Designing a minibinder for bacterial ribosomal protein uS4

Target, small ribosomal subunit protein uS4: MARYTGSKHKLSRREGVNLTGTRSRSLERRLNVQPGGRRRMPQRRISEYGRQLREKQKLKRFFGMLEKQFRNTFADAQKSTDPTGEALLKLLESRLDNVVYRLGFTPTSPMARQLVNHGHVLVNDKRVSIPSYRVKPGDTVKLRAKAHEIPAVIEALEETGNRVPSWLSREGNGPSGRMVSAPNPEEFTIPVDVDQIIAFYAR

Starting binder, 71 residues: QSEEEDIKEELEEFIEQARELGESGELDEEIVEEILNMVEEEYAETEDEEFKEILEDFIEFLRSLLEEANQ

This is the structural model for those sequences.
């Protein structure tokens, strides 16, 4: 609140100050003519941190992850022989809740996560209720028969069929598909500067 | 001077971002502590009184988030 900076309101002296002496000191501060010049300019370190934080929060929020989960995923990406940014995106795209969403079985990522949590998703014909389960190339992913009749699922299948990324394939007429290859980072859908996220955790 | 004004504007944008994240509960305590340390260092170094007041308000906000975490 601007008013709680009440010391600024004491700046009323700035309008009616004794003109000769005060003006002289004010002019010196305004001109910054002191020996040795000014102290250093404000550092960009805080604003750089802010940009890094923003990119990390964007990606974390998109996948609905807690900070510890996200940090652990980042640590795993660092162990990869792939560049860390590419490895991070591949790990995130391989999450079961995300694969359900990217296959077009649901209109939103949160709904995909809900279906996984409630045991409606089968991986290789076995129920998996862990949204962070890492799907591998060759795995099949499908919804249980009860979920086939959910109106939002039916609608999503009709609306998203041509948006399935190249590393996933739908199989059959229902909400069934397969991960045919490792996720392709070029098909990642949100604009994010992964180098900023790497910088955030390199601190 | 244009560069100094750009840096201050960027800092004010960061402060706004952090307030939004803090109010929504999206800032972990460890991140709040990191931000607080950096802002306190900047506060100690700047001689711009208007900017000091902005940082002082932000420091108070960050400290309030840490106090809530202790309860």
């Amino acid at each position: 609140m601007a008013r709680y900076t009440g010391s600024k309101h004491k700046l009323s002296r700035r309008e009616g100050v004794n003109l000769t002496g005060t003006r002289s000191r004010s002019l010196e501060r305004r001109l910054n003519v002191q020996p040795g010049g000014r102290r250093r300019m404000p550092q960009r370190r805080i604003s750089e941190y802010g940009r890094q934080l923003r990119e990390k929060q964007k990606l974390k929020r998109f996948f609905g992850m807690l900070e510890k989960q996200f940090r652990n995923t980042f640590a795993d990406a660092q162990k990869s022989t792939d560049p860390t940014g590419e490895a991070l995106l591949k790990l995130l795209e391989s999450r079961l809740d995300n694969v359900v969403y990217r296959l077009g079985f649901t209109p939103t990522s949160p709904m995909a996560r809900q279906l996984v949590n409630h045991g409606h998703v089968l991986v290789n014909d076995k129920r998996v209720s862990i949204p962070s389960y890492r799907v591998k190339p060759g795995d099949t992913v499908k919804l249980r028969a009860k979920a086939h009749e959910i109106p939002a699922v039916i609608e999503a299948l009709e609306e998203t069929g041509n948006r399935v990324p190249s590393w996933l394939s739908r199989e059959g007429n229902g909400p069934s598909g397969r991960m045919v290859s490792a996720p392709n980072p070029e098909e990642f859908t949100i604009p994010v500067d992964v180098d900023q996220i790497i910088a955030f955790y390199a601190r | 001077q244009s560069e100094e004004e750009d840096i201050k504007e960027e800092l004010e944008e960061f402060i706004e971002q952090a307030r939004e994240l803090g109010e929504s509960g999206e800032l972990d305590e460890e991140i709040v502590e990191e931000i607080l340390n950096m802002v306190e260092e900047e506060y100690a170094e700047t001689e711009d009184e208007e900017f000091k007041e902005i940082l002082e308000d932000f420091i108070e906000f960050l400290r309030s988030l840490l106090e809530e975490a202790n309860q």

The site is a mostly helical, arginine-rich surface of the target, running from Arg40 to Arg71 and joined by Phe200 and Arg203. It also exposes Pro42, Ile46, Tyr49 and Leu53, which the binder meets mainly with its first two helices. Every structure and outcome here is computed, and no affinity has been measured.

Each variant is made from, and compared with, the best design so far. Changed residues always belong to the binder.

Variant 1. What happens on changing phenylalanine 14 to isoleucine, glycine 22 to leucine and aspartate 57 to glutamate? Phe14 rests on the target's Ile46, Tyr49 and Gly50, Gly22 has no steady contact, and Asp57 hydrogen-bonds to target Tyr4. Result: The predicted effect is strongly negative. No reliable binding position emerges. Isoleucine may cover the flat patch at Gly50 less well than a ring, though the other changes could also be responsible.

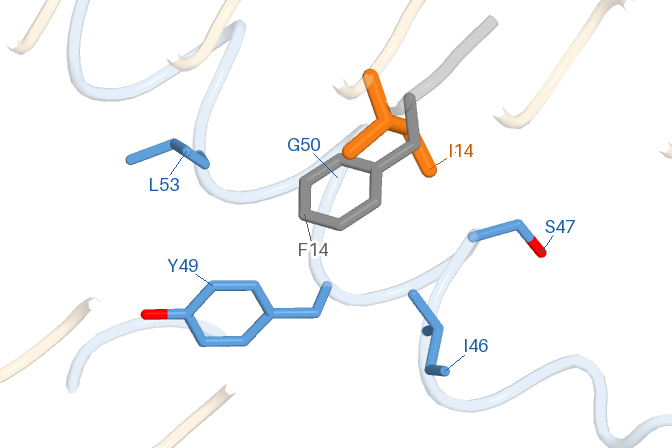
Phenylalanine 14 to isoleucine, overlaid on the earlier pose near target Ile46, Tyr49 and Gly50, with the old side chain gray, the new one orange and target residues blue. Here and below, any dashes link polar atoms that lie close in one sampled model; only those that persist from model to model count as bonds in the text.

Variant 2. How does the binder respond to changing glutamate 10 to asparagine, leucine 27 to methionine and isoleucine 31 to valine? Glu10 hydrogen-bonds to target Ser47 and forms a salt bridge with Arg51. Leu27 grazes target Leu53, while Ile31 lies against Leu53, Glu67 and Phe200. Result: Here too the predicted effect is strongly negative, and the binder cannot be placed with confidence. Asparagine has no charge to offer Arg51 and valine has less reach, so either might contribute.

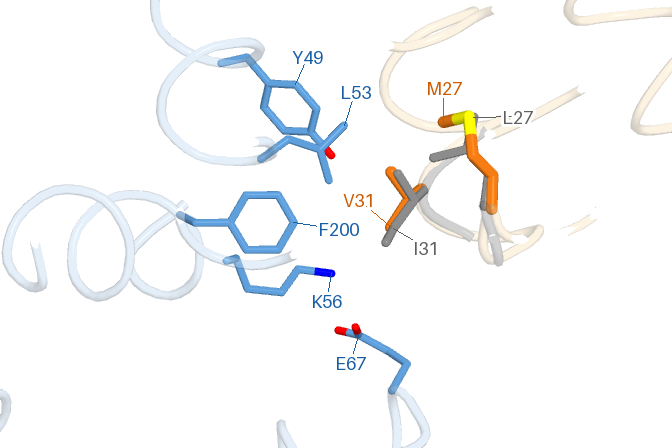
Isoleucine 31 to valine and leucine 27 to methionine, overlaid on the earlier pose near target Leu53, Glu67 and Phe200.

Variant 3. What follows from changing glutamate 34 to glutamine and glutamate 42 to valine? Glu34 hydrogen-bonds to target Tyr49. Glu42 leans on the target's Pro42 and Ile46 and hydrogen-bonds to the backbone of Gln43. Result: The pair has a large negative predicted effect. The binder adopts a different pose, with Gln34 making no lasting contact and Val42 against target Tyr49. The lost hydrogen bonds may have helped align helix 2.

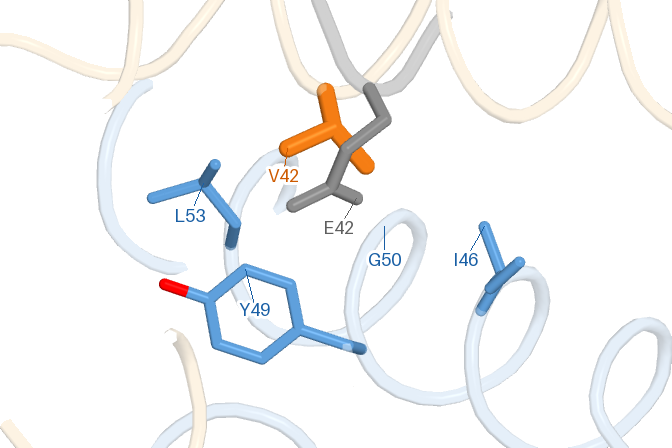
Glutamate 42 to valine near target Ile46 and Tyr49, with the old binder overlaid on the new pose.

Variant 4. What comes of changing leucine 11 to valine and glutamate 45 to serine? Leu11 sits on target Ile46, and Glu45 only brushes target Arg39 and Gln43. Result: The predicted effect is positive, and both changes carry forward in the new best design so far. In a shifted pose, Val11 meets the target's Gln43, Ile46 and Ser47, while Ser45 skims Pro42. Binder Ile7 and Glu42 gain contact with target Gln43, though Glu4 leaves target Met41. The shorter valine may let helix 1 settle closer, but its share cannot be separated from the serine's.

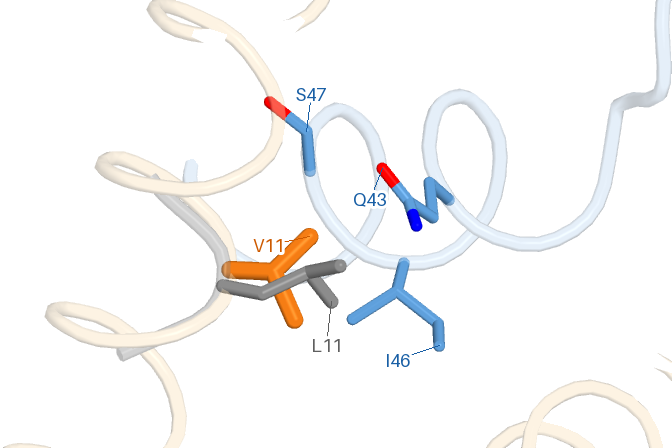
Leucine 11 to valine near target Gln43, Ile46 and Ser47, with the old binder overlaid on the new pose.

Variant 5. What is the effect of changing glutamate 3 to aspartate and glutamine 17 to lysine? Glu3 now forms a salt bridge with target Arg44, and Gln17 lightly touches target Gly50 and Arg54. Result: The predicted effect is sharply negative. Neither new residue holds a contact. The pose shifts, bringing binder Asp28 into a salt bridge with target Lys60 but taking Glu34's packing off target Tyr49. Aspartate may be too short to reach Arg44, and Arg54 may repel the lysine.

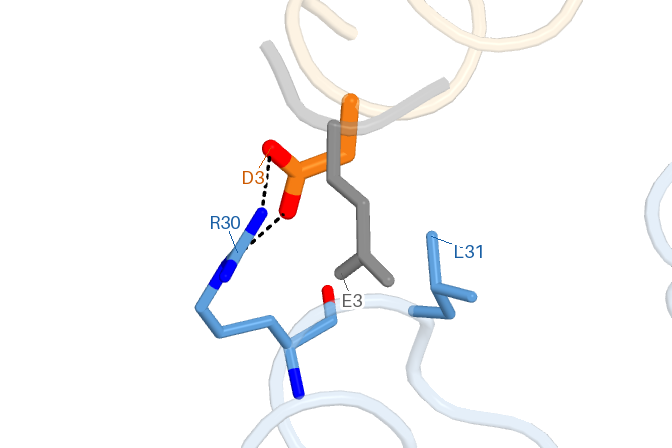
Glutamate 3 to aspartate with target Arg30 and Leu31, the old binder overlaid on the new pose.

Variant 6. How does the design fare on changing isoleucine 7 to tyrosine and glutamine 17 to arginine? Ile7 lies against target Gln43 and Arg44, while Gln17 grazes Gly50 and Arg54. Result: These changes have a strongly negative predicted effect. In a different pose, Tyr7 keeps only target Arg44, and Arg17 finds no steady partner. The ring may be too bulky, and a positive charge again seems ill suited to the neighborhood of target Arg54.

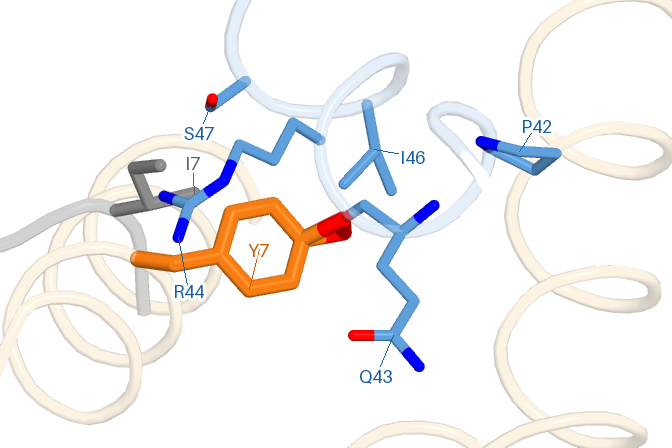
Isoleucine 7 to tyrosine near target Gln43 and Arg44, with the old binder overlaid on the new pose.

Variant 7. What about changing glutamate 4 to lysine, isoleucine 31 to leucine and glutamate 50 to asparagine? Glu4 brushes target Gln43, Ile31 rests on target Glu67 and Phe200, and Glu50 has no regular partner. Result: The predicted effect is negative by a wide margin. Leu31 keeps the same partners, while Lys4 and Asn50 have none. As the pose shifts, binder Phe14 gains target Leu53, but Glu10 loses its bond to target Ser47 and Glu42 leaves target Gln43. Making the binder less acidic may weaken its predicted attraction to this basic surface.

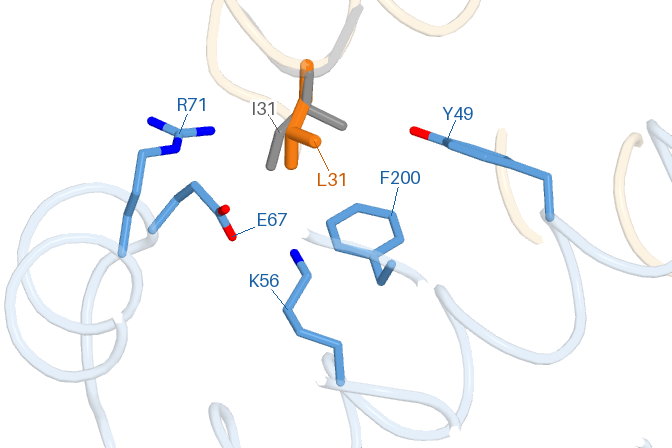
Isoleucine 31 to leucine near target Glu67 and Phe200, with the old binder overlaid on the new pose.

Variant 8. What happens on changing glutamate 5 to glutamine, valine 11 to phenylalanine and phenylalanine 14 to leucine? Glu5 has no steady contact. Val11 meets target Gln43, Ile46 and Ser47, and Phe14 covers Ile46, Tyr49 and Gly50. Result: A large negative effect is predicted, with no dependable pose. A ring may crowd position 11, while leucine may leave a gap at position 14.

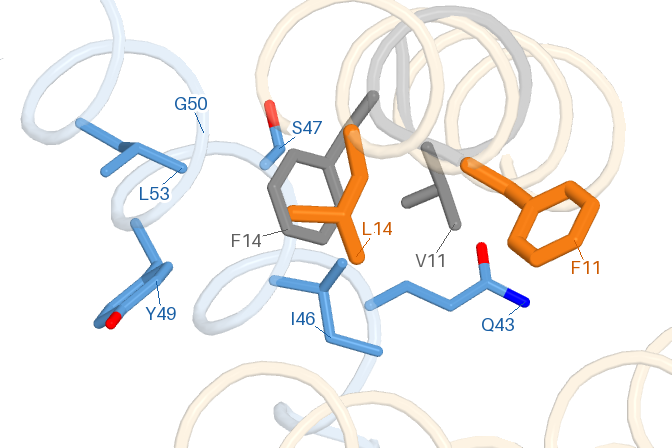
Phenylalanine 14 to leucine and valine 11 to phenylalanine, overlaid on the earlier pose near target Ile46, Tyr49 and Gly50.

Variant 9. What follows from changing glutamate 3 to tryptophan, isoleucine 31 to methionine and glutamate 42 to aspartate? Glu3 pairs with target Arg44, and Ile31 touches Glu67 and Phe200. Glu42 lies along target Pro42, Gln43 and Ile46, hydrogen-bonding to Gln43. Result: The predicted effect is heavily negative. Trp3 has no stable contact, Met31 keeps the same partners, and Asp42 loses target Gln43. The pose shifts, separating binder Ile7, Glu10 and Glu34 from their respective interactions with target Arg44, Arg51 and Tyr49. These losses probably outweigh anything the larger side chains offer.

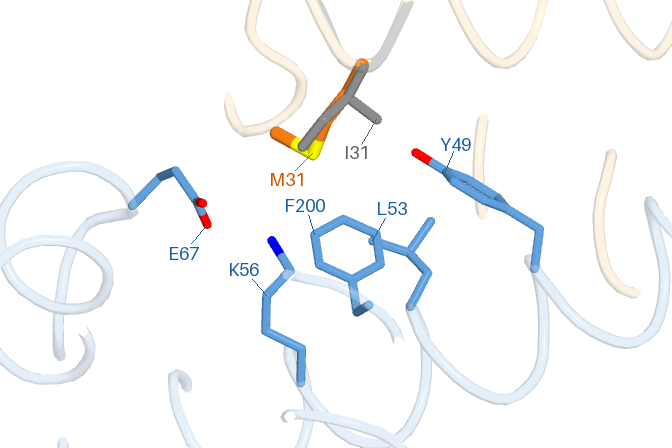
Isoleucine 31 to methionine near target Glu67 and Phe200, with the old binder overlaid on the new pose.

Variant 10. What comes of changing glutamate 16 to serine, glutamine 17 to phenylalanine and glutamate 42 to valine? Glu16 has no steady contact, and Gln17 skims target Gly50 and Arg54. Glu42 rests on target Pro42, Gln43 and Ile46, with a hydrogen bond to Gln43. Result: Together they have a positive predicted effect, and all carry forward in the new best design so far. Phe17 lies against target Leu53, Arg54 and Gln57. Val42 keeps the packing without the hydrogen bond, and Ser16 stays free. The pose shifts, setting binder Leu21 on target Leu53 and bonding the backbone of Glu26 to target Lys60. The added aromatic surface is a plausible cause, though it is not tested alone. Val42 also appears in variant 3, so its accompanying changes evidently matter.

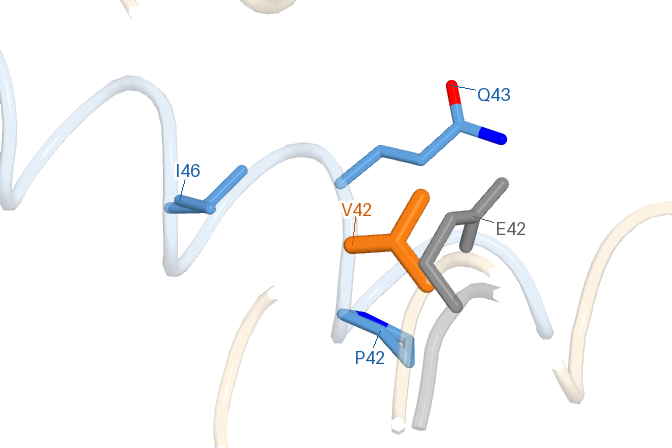
Glutamate 42 to valine near target Pro42, Gln43 and Ile46, with the old binder overlaid on the new pose.

Variant 11. How does the binder respond to changing glutamate 34 to asparagine and valine 39 to serine? Glu34 hydrogen-bonds to target Tyr49 and now forms a salt bridge with Arg203, while Val39 grazes target Ile46. Result: The predicted effect is strongly negative. The binder sits differently, with Asn34 bonded to the backbone of target Leu31 and Ser39 lacking a steady contact. A shorter, neutral side chain probably cannot link Tyr49 and Arg203.

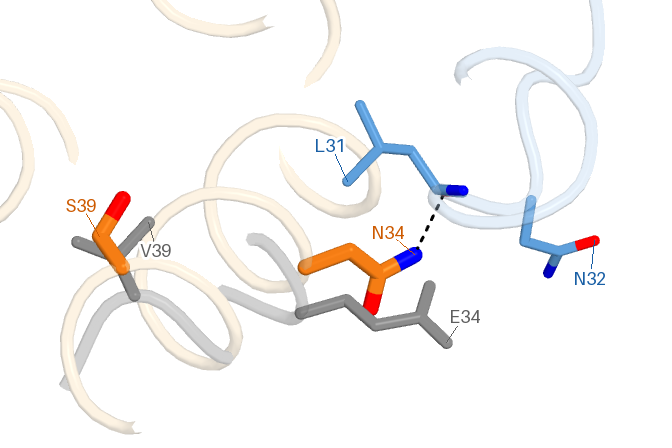
Glutamate 34 to asparagine and valine 39 to serine with target Leu31 and Asn32, the old binder overlaid on the new pose.

Variant 12. What if glutamate 34 to asparagine is paired with glutamate 41 to aspartate? Glu34 holds target Tyr49 and Arg203, and Glu41 forms a salt bridge with target Arg45. Result: This pairing has a large negative predicted effect and yields no trustworthy pose. Aspartate keeps the charge but has less reach, which may compound the loss at position 34.

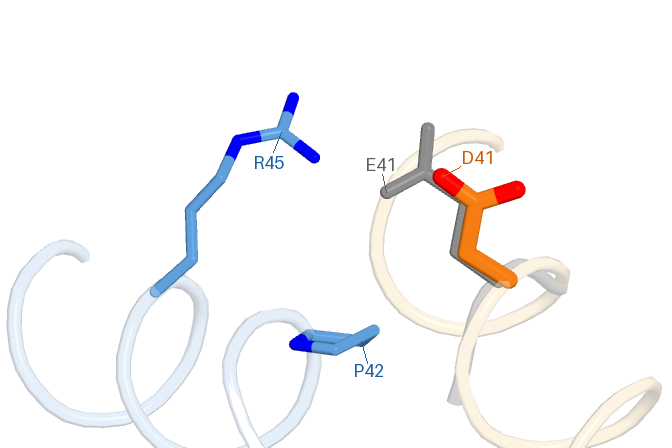
Glutamate 41 to aspartate, overlaid on the earlier pose near target Pro42 and Arg45.

Variant 13. And what if glutamate 34 to asparagine comes with methionine 38 to histidine? Glu34 contacts target Tyr49 and Arg203, while Met38 stretches across Arg45, Ile46 and Tyr49. Result: Once more the predicted effect is strongly negative. In a different pose, Asn34 bonds to the backbone of target Leu31, and His38 touches that residue and hydrogen-bonds to target Arg30. Glu34 is the common loss in variants 3, 11, 12 and 13, suggesting that it anchors helix 2, although it never changes alone.

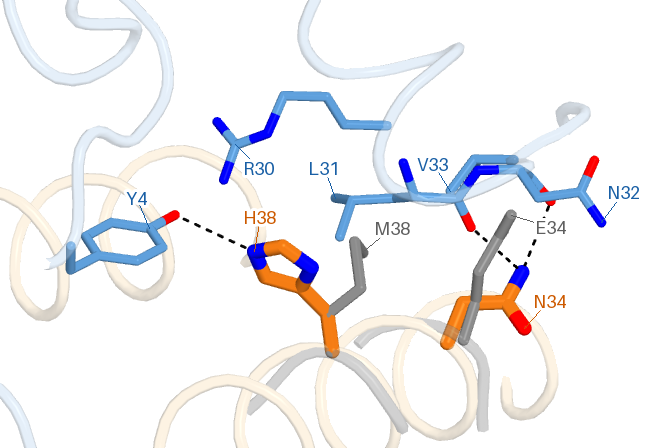
Methionine 38 to histidine and glutamate 34 to asparagine near target Arg30 and Leu31, with the old binder overlaid on the new pose.

Variant 14. What is the effect of changing glutamate 41 to tyrosine and valine 42 to methionine? Glu41 pairs with target Arg45, and Val42 sits on target Pro42, Gln43 and Ile46. Result: The predicted effect is negative. The pose shifts so that Tyr41 takes over target Pro42, leaving Met42 with Gln43 and Ile46. The salt bridge to Arg45 goes, as does the one from binder Glu10 to target Arg51. Extra bulk seems a poor trade for those charge pairs.

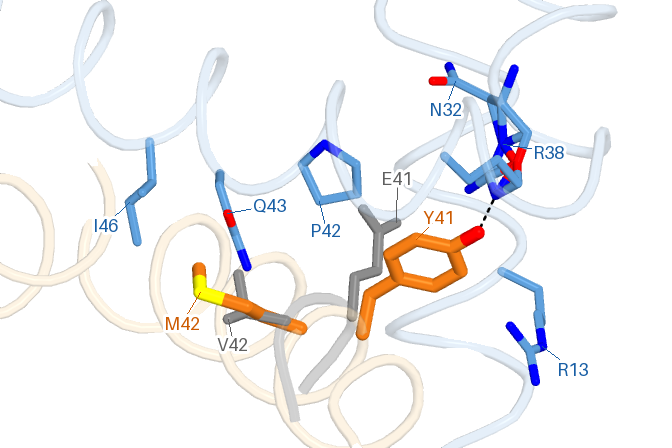
Valine 42 to methionine and glutamate 41 to tyrosine near target Pro42, Gln43 and Ile46, with the old binder overlaid on the new pose.

Variant 15. What happens on changing isoleucine 31 to serine and valine 42 to glutamate? Ile31 rests on target Glu67 and Phe200, and Val42 on target Pro42, Gln43 and Ile46. Result: A negative effect is predicted. Glu42 keeps the packing and restores the hydrogen bond to target Gln43, but Ser31 only skims target Tyr49 and Phe200. As the pose shifts, binder Glu10, Glu26 and Glu34 lose their hydrogen bonds to target Ser47, Lys60 and Tyr49. Serine is probably too small and polar to replace isoleucine here.

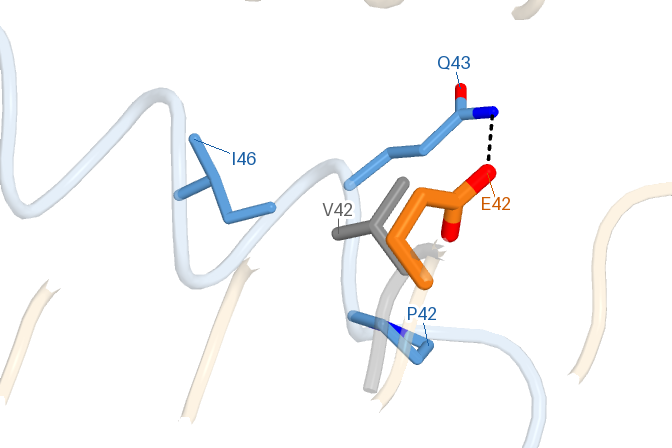
Valine 42 to glutamate near target Pro42, Gln43 and Ile46, with the old binder overlaid on the new pose.

The best design overall is variant 10, which differs from the start by Val11, Ser16, Phe17, Val42 and Ser45. Its modelled interface is confident, and its predicted binding is far better than the starting binder's.

Final sequence: QSEEEDIKEEVEEFISFARELGESGELDEEIVEEILNMVEEVYASTEDEEFKEILEDFIEFLRSLLEEANQ

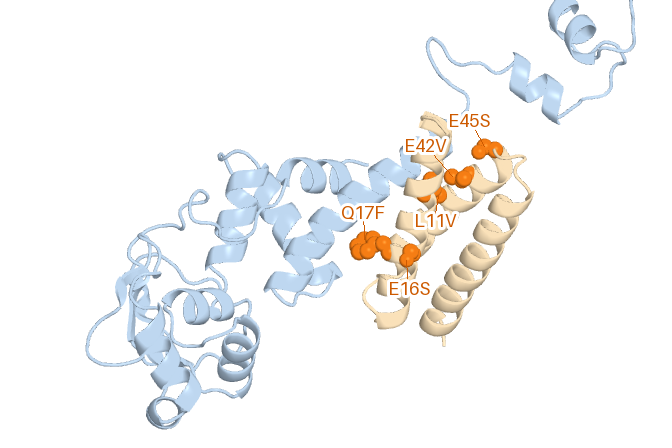
The whole final complex, with the target pale blue, the binder pale orange and the side chains that differ from the start as orange spheres.

What does this target want from a binder? The predictions favor a nonpolar strip bordered by glutamates, though every variant combines changes, so single-position preferences are inferences. On binder helix 1, they favor Ile7 against target Gln43 and Arg44, a compact Val11 on Ile46, and aromatic rings at 14 and 17 covering the surface from Ile46 to Gln57. On helix 2, Ile31 meets target Phe200, Ile35 and Met38 meet Tyr49, and Val42 meets Pro42 and Ile46.

Around this strip, the predictions favor long acidic side chains: binder Glu3 for target Arg44, Glu10 for Ser47 and Arg51, Glu34 for Tyr49 and Arg203, and Glu41 for Arg45. The final model also pairs binder Glu4 with target Arg40, Glu20 and Glu26 with Arg61, and Glu30 with Arg71. The predictions argue against shortening or neutralizing the glutamates at binder positions 3, 10, 34 and 41, placing positive charge at 4 or 17, putting rings at 7 or 11, and replacing Phe14 or Ile31.